Engineer: The target is a MarR family transcriptional regulator.

Target sequence: MAQNAAKAEELVKTLRDTIVSLVRSDGPDLSARQLAVFLTCYLDESGHTVRGLASSLNVSKPAITRALDRLGELDLARRKVDPLDRRSVLVQRTPKGAAYLKEIRSIMGEAATEEARKGRSEEKKEQPARRTLRRVAAA

Starting binder: SPEEEHEKEKEKVDRIFAALLIIIVADERKAGESEETVKLFIKLAFKYRREMLEEIDEDFKEENS

Predicted starting complex, target first:
């Protein structure tokens, strides 16, 4: 119980630090639907097909197709008719889409490493605190 | 308009929050984290979201009152 709470709080701090970093960065300008489609394509097995995306996100297939067309304009994902089943539309990942997700994870990893380091220092009992004042400016 | 810019700022922050929440949950489950911890994280994250959006609203009101 206390160990779960400490981990959950560490994850929230990582989330906060990563939000600040991403607000300052120039990332693709995606709507919430486009972002959800992107992430489902890369993180979930249902994201391999337009039908799976539509079902998983509870959104019509035409709406999924429009989101994928926008992602295709940005080279973040593509769609292709399944050569083995022409009624099925596959969703292909792209190197640029994989790199974007990897960039987000890299930022999160740096934030998580910093939070774990801070937690370890606090757990080891107090030394005279030498706080390095690191300001995270609100935008 | 200031109101339109305010709503756009909230939408941008909320999109980033949602993306990170999905990624973190997926990564922690893949790493074998307990469902109890994941559910607690989600609860705390939405509390933080609410506080963050309230702060953005208060800043807007202060600037436009």
């Amino acid at each position: 119980m206390a160990q779960n709470a400490a981990k959950a709080e560490e994850l929230v701090k990582t989330l906060r630090d990563t939000i600040v970093s991403l607000v300052r960065s120039d990332g693709p300008d995606l709507s919430a639907r486009q972002l959800a489609v992107f992430l489902t394509c890369y993180l979930d097995e249902s994201g391999h097909t337009v039908r799976g995306l539509a079902s998983s996100l509870n959104v019509s297939k035409p709406a999924i197709t429009r989101a994928l067309d926008r992602l295709g304009e940005l080279d973040l994902a593509r769609r292709k008719v399944d050569p083995l089943d022409r009624r099925s539309v596959l969703v292909q990942r792209t190197p640029k889409g994989a790199a974007y997700l990897k960039e987000i994870r890299s930022i999160m990893g740096e934030a998580a490493t910093e939070e774990a380091r801070k937690g370890r220092s606090e757990e080891k009992k107090e030394q005279p605190a030498r706080r390095t004042l690191r300001r995270v400016a609100a935008a | 308009s200031p109101e339109e810019e305010h709503e756009k700022e909230k939408e941008k922050v909320d999109r980033i929050f949602a993306a990170l929440l999905i990624i973190i949950v997926a990564d922690e489950r893949k790493a074998g984290e307990s469902e109890e911890t994941v559910k607690l994280f989600i609860k705390l994250a939405f509390k933080y979201r609410r506080e963050m959006l309230e702060e953005i609203d208060e800043d807007f009101k202060e600037e436009n009152s």

All structures and binding outcomes here are predictions, not measurements.

The first mutant puts asparagine in place of Ala19, which touches target Leu35, and glutamate in place of Asp27, which forms a salt bridge with target Arg105. What happens?

Analyst: A large predicted loss, with no reliable bound pose. A polar amide may suit that leucine poorly, or the longer acid may misalign the bridge.

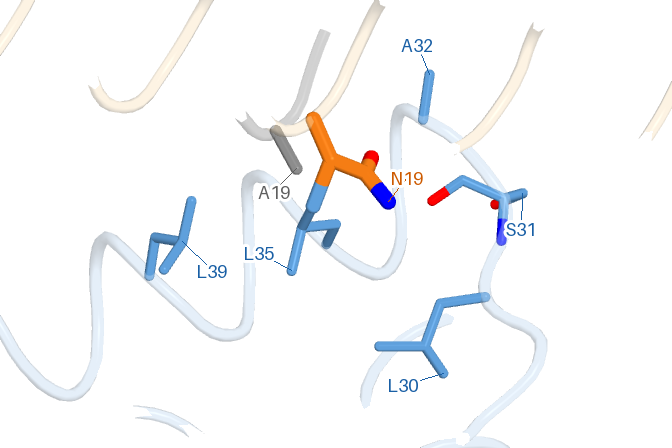
Asparagine (orange) in place of binder Ala19 (gray), with target Leu30, Leu35 and Leu39 (blue). Only one of the repeated predictions is pictured each time, with dashes for its possible hydrogen bonds; some don't hold up in repeat predictions, and the text doesn't count them.

Engineer: Binder Glu28 contacts target Lys7 and Leu11, and binder Leu44 rests on target Ala8 and Glu9. What about aspartate in place of Glu28 and proline in place of Leu44?

Analyst: That is expected to hurt badly, and the binder's placement becomes uncertain. Proline probably disrupts its second helix, though the shorter acid may contribute.

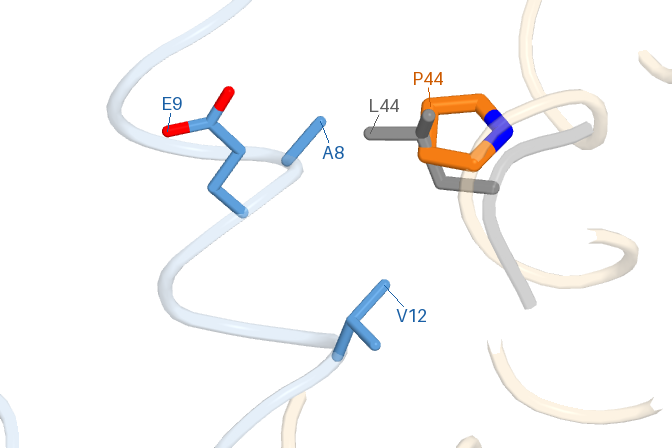
Proline in place of binder Leu44, overlaid on the parent's pose beside target Ala8, Glu9 and Val12.

Engineer: And tryptophan in place of Glu33, a loop residue grazing target Lys7, with histidine in place of Glu36, which hydrogen-bonds to target Asn4?

Analyst: The modelled interaction gets much weaker, without a dependable structure. Those modest original contacts don't readily explain so large a drop.

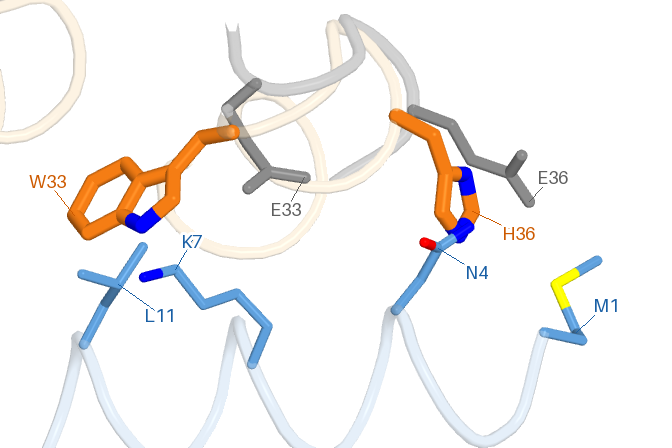
Tryptophan and histidine in place of binder Glu33 and Glu36, overlaid on the parent's pose near target Asn4 and Lys7.

Engineer: What does methionine in place of Ala19 do alone? The alanine reaches only target Leu35.

Analyst: It is predicted to stabilize the complex greatly, and this mutant becomes the parent. Met19 reaches target Leu35, Leu39, Tyr100 and Ile104, although binder Ile23 loses contact with that isoleucine. The flexible, nonpolar chain likely fills a hollow that alanine leaves empty.

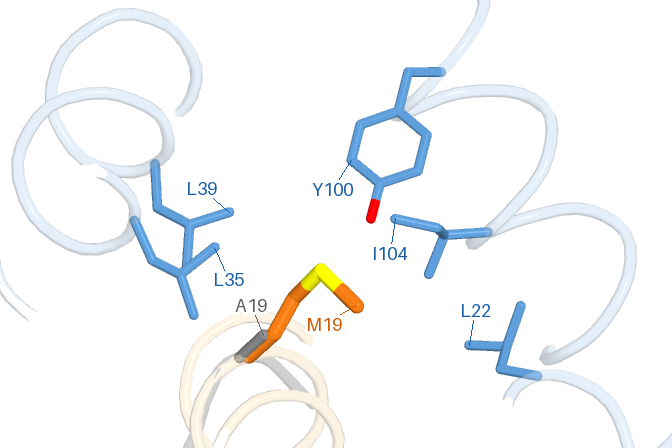
Methionine in place of binder Ala19, with target Leu35, Leu39, Tyr100 and Ile104.

Engineer: Binder Ile23 touches target Leu39, Leu101 and Met108, and binder Ile24 touches target Leu15 and Met108. How about leucine in place of Ile23 and phenylalanine in place of Ile24?

Analyst: A predicted loss, so the parent stays. The leucine adds target Leu43 and Ile104, and the phenylalanine adds target Thr14, which suggests that shape matters more here than extra contact.

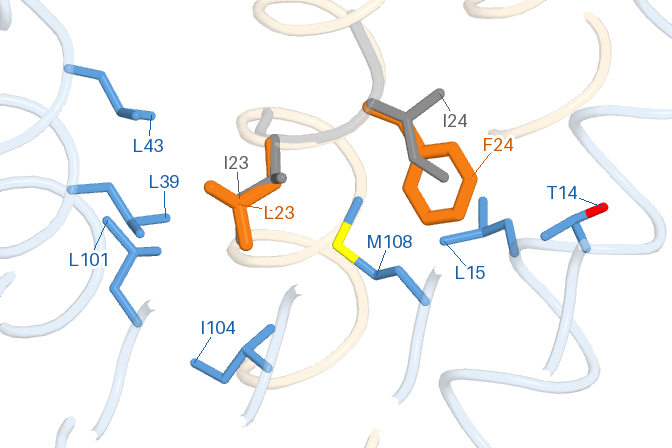
Leucine and phenylalanine in place of binder Ile23 and Ile24, with target Thr14, Leu43 and Met108.

Engineer: Take glutamate in place of Asp27, the partner of target Arg105, and glutamate in place of Phe41, which lies against target Ala8, Leu11, Val12 and Leu15.

Analyst: The pair is predicted to destabilize the complex severely, and no convincing pose emerges. Burying a charge in that nonpolar patch is probably costly, though neither mutation is isolated.

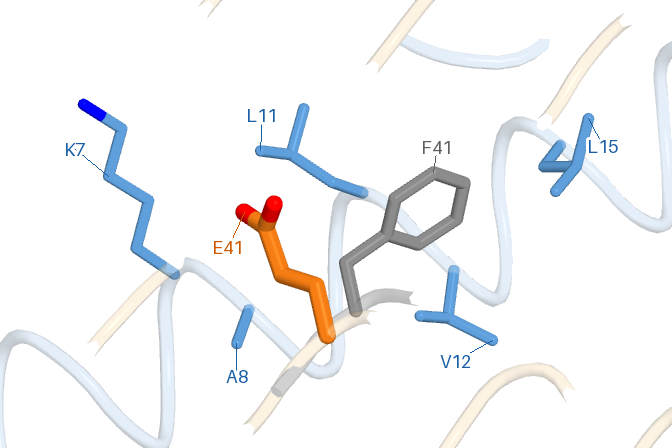
Glutamate in place of binder Phe41, with target Ala8, Leu11, Val12 and Leu15.

Engineer: Binder Lys12 hydrogen-bonds to the backbone of target Val23 and Ser25, and binder Met19 sits by target Leu35 and Tyr100. What about tyrosine in place of each?

Analyst: A heavy predicted loss, leaving the binding geometry unresolved. A rigid ring may not fit where methionine can bend, and removing the lysine may sacrifice its hydrogen bonds.

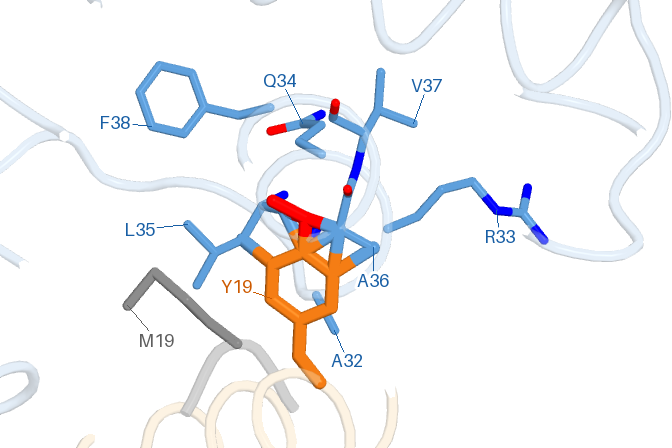
Tyrosine in place of binder Met19, with target Ala32, Leu35 and Ala36.

Engineer: What about isoleucine in place of Glu9 and histidine in place of Ala26? Neither binder residue touches the target consistently.

Analyst: The modelled interaction gets stronger, and both mutations join the parent. His26 leans on target Leu43 and hydrogen-bonds to its backbone, while binder Ile9 only brushes target Val136. The histidine may extend the interface, but its share of the gain is unknown.

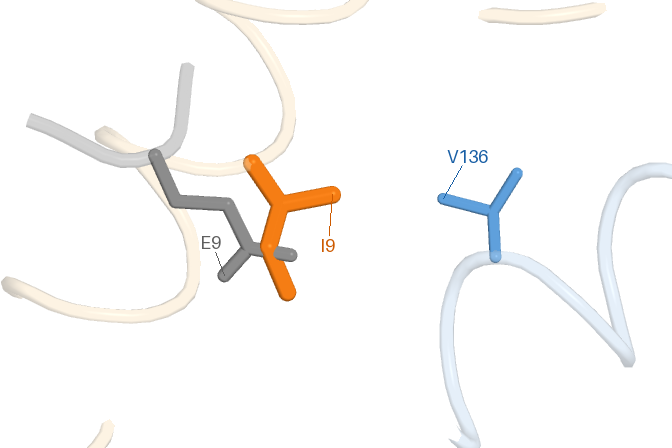
Isoleucine in place of binder Glu9, with target Val136.

Engineer: Binder Arg15 forms a salt bridge with target Asp29 and a hydrogen bond to the backbone of target Leu30. How does histidine in place of Arg15 fare, with tryptophan in place of Phe41 on the patch around target Val12?

Analyst: It is expected to hurt greatly, and the new contacts can't be trusted. Histidine is shorter and mostly neutral, so it probably can't keep the bridge, while tryptophan may be too bulky.

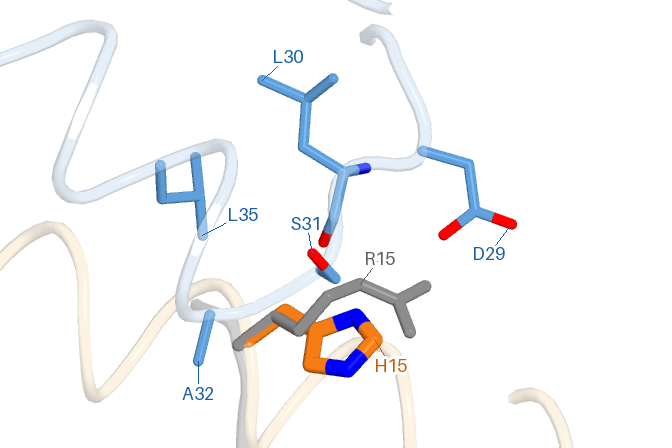
Histidine in place of binder Arg15, with target Asp29, Leu30 and Ser31.

Engineer: And methionine in place of Glu28, which pairs with target Lys7 and touches Leu11, plus leucine in place of Tyr48, which rests on target Val12 and Arg16?

Analyst: Predicted binding is essentially unchanged, so neither is kept. The methionine retains target Leu11 without the salt bridge, and the leucine adds target Leu15. Binder Glu36 also loses its bond to target Asn4. Gains and losses may cancel.

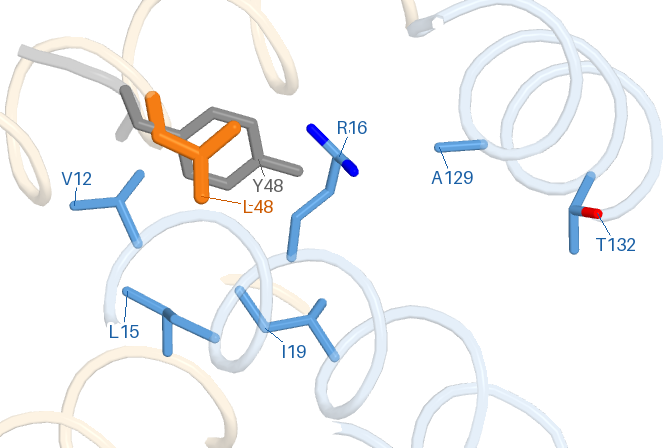
Leucine in place of binder Tyr48, with target Val12, Leu15 and Arg16.

Engineer: Consider isoleucine in place of His26, which bonds to target Leu43, and lysine in place of Leu44, beside target Ala8 and Glu9.

Analyst: The modelled interaction gets far weaker, even though the lysine forms a salt bridge with target Glu9. The isoleucine still touches target Leu43 but lacks the hydrogen bond. That loss, or a charge beside target Ala8 and Val12, may outweigh the bridge.

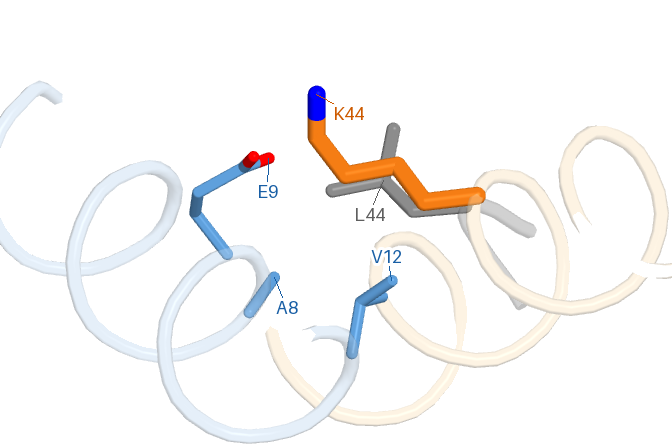
Lysine in place of binder Leu44, with target Ala8, Glu9 and Val12.

Engineer: Binder Leu20 nestles among target Leu15, Thr18, Ile19, Leu22 and Met108, while binder Asp59 skims target Arg134 and Ala137. What about tyrosine in place of Leu20 and valine in place of Asp59?

Analyst: A large predicted loss. The tyrosine gives up target Ile19 and Leu22, the valine touches target Arg134, and binder Arg15 loses its bridge to target Asp29. An oversized ring may be displacing its neighbours, though the valine could also matter.

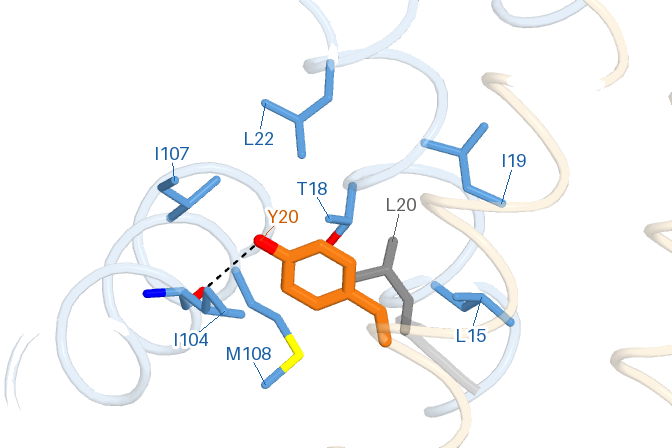
Tyrosine in place of binder Leu20, with target Leu15, Ile19, Leu22 and Met108.

Engineer: How about methionine in place of Phe17, which covers target Leu15 and Ile19, with methionine in place of Glu28, the partner of target Lys7?

Analyst: Together they are predicted to destabilize the complex sharply. Binder Met17 keeps the same neighbours, and the salt bridge disappears. The Glu28 mutation also appears in the neutral pair, so suspicion falls on losing the broad aromatic ring, unless binder Leu48 masks a cost in that pair.

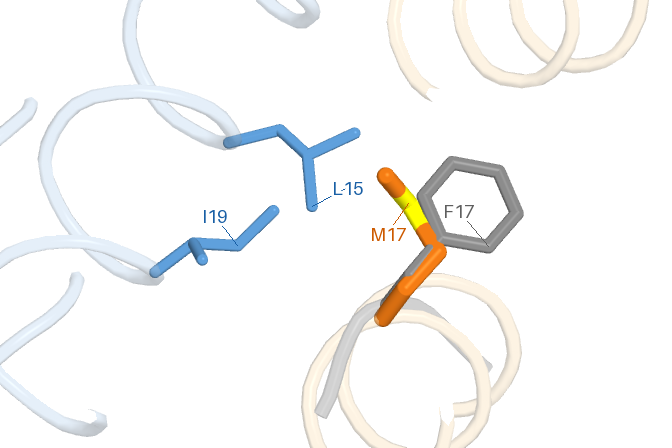
Methionine in place of binder Phe17, with target Leu15 and Ile19.

Engineer: What about just phenylalanine in place of Ile23, which meets target Leu39, Leu101 and Met108?

Analyst: That alone is expected to hurt badly. The ring keeps those contacts and adds target Leu43, Ile104 and Arg105, so lost contacts don't explain it. The site may be too tight for an aromatic side chain.

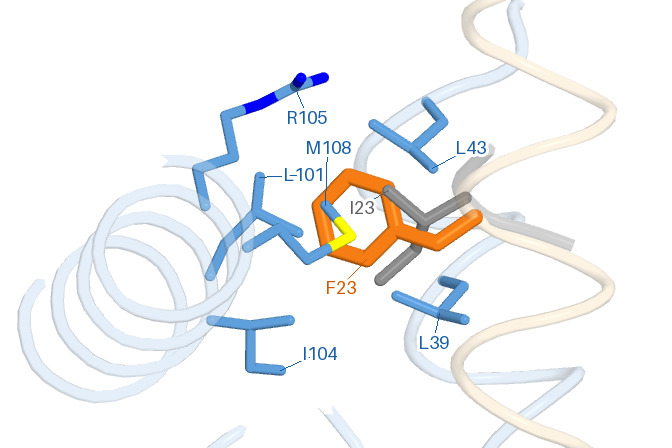
Phenylalanine in place of binder Ile23, with target Leu39, Leu43, Ile104 and Arg105.

Engineer: And tyrosine in place of Phe41, against target Ala8, Leu11, Val12 and Leu15?

Analyst: One added hydroxyl brings a large predicted loss, and the binder has no well-defined position. The patch probably offers neither room nor a polar partner, which also fits the glutamate and tryptophan mutants.

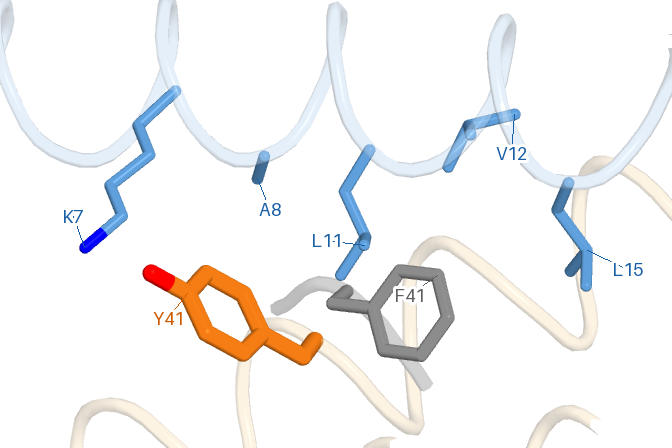
Tyrosine in place of binder Phe41, with target Ala8, Leu11, Val12 and Leu15.

Engineer: What comes of valine in place of Ile22, which touches target Leu39, with leucine in place of Tyr48, next to target Val12 and Arg16?

Analyst: A predicted gain, and both are carried forward. The valine keeps target Leu39, the leucine adds target Leu15, and binder Thr37 and Leu44 pick up target Ala8 and Val12, respectively. The binder's second helix may sit more snugly, but the other pair containing this leucine is neutral, so neither mutation earns sole credit.

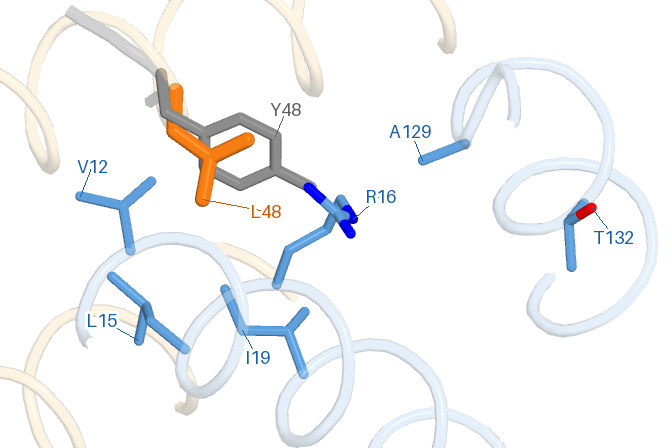
Leucine in place of binder Tyr48, with target Val12, Leu15, Arg16 and Ile19.

Engineer: Now take phenylalanine in place of Ile24, which contacts target Leu11, Leu15 and Met108, and alanine in place of His26, which bonds to target Leu43.

Analyst: The modelled interaction gets weaker. The ring adds target Thr14, while the alanine makes no lasting contact. Losing the hydrogen bond is a plausible cause, though both mutants with binder Phe24 fall behind, so crowding may contribute.

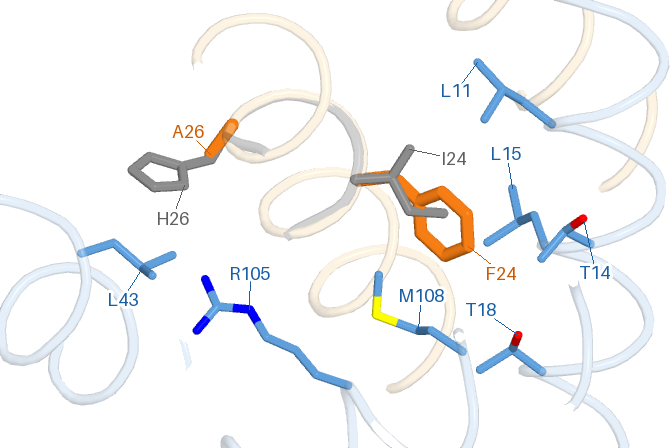
Phenylalanine and alanine in place of binder Ile24 and His26, with target Thr14, Leu15 and Leu43.

Engineer: And glutamate in place of Asp59, which in this parent forms a salt bridge with target Arg134?

Analyst: No appreciable change is predicted, and the parent stays. The glutamate touches that arginine without the bridge, while binder Ile56 and Phe60 gain contacts with target Leu133 and Arg134, perhaps compensating.

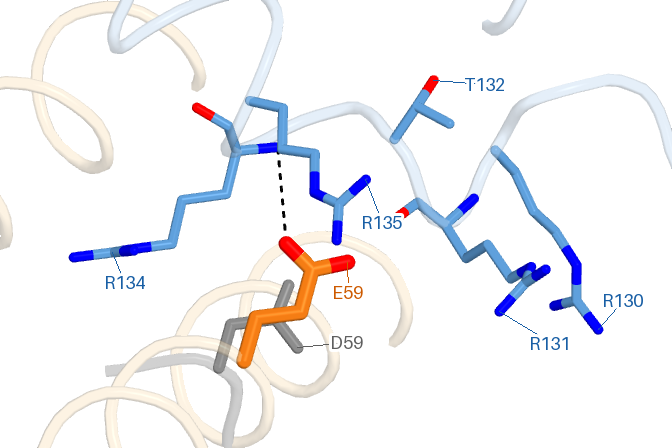
Glutamate in place of binder Asp59, with target Arg130, Arg131 and Arg134.

Engineer: Which design comes out best overall?

Analyst: The one carrying Ile9, Met19, Val22, His26 and Leu48, a large predicted gain over the start.

Its sequence: SPEEEHEKIKEKVDRIFAMLLVIIVHDERKAGESEETVKLFIKLAFKLRREMLEEIDEDFKEENS

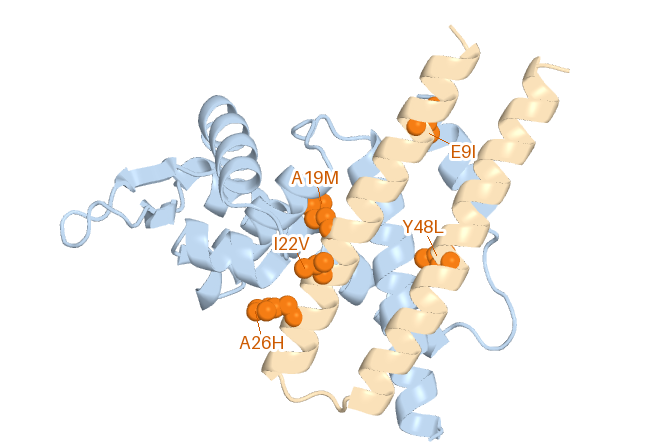
The whole final complex, with the target pale blue, the binder pale orange and side chains differing from the start as orange spheres.

Engineer: So what does this target want from a binder?

Analyst: The predictions favor a closely fitted nonpolar core. On the binder's first helix, the clearest gain is flexible Met19 reaching target Leu35, Leu39, Tyr100 and Ile104, flanked by the binder's aromatic Phe17 and aliphatic Leu20, Ile23 and Ile24. On its second helix, they favor Phe41, Leu44 and Leu48 along target Ala8, Val12 and Leu15.

Around that core, the favored design has polar links: binder Arg15, Asp27 and Glu28 pair with target Asp29, Arg105 and Lys7, and binder Lys12 and His26 hydrogen-bond to the target backbone. Their individual worth is uncertain because they change only in double mutants.

The predictions argue most directly against phenylalanine at binder position 23 and tyrosine at 41, and more tentatively against other bulky or polar replacements in the core and proline within a helix. Added contacts alone don't ensure a predicted gain.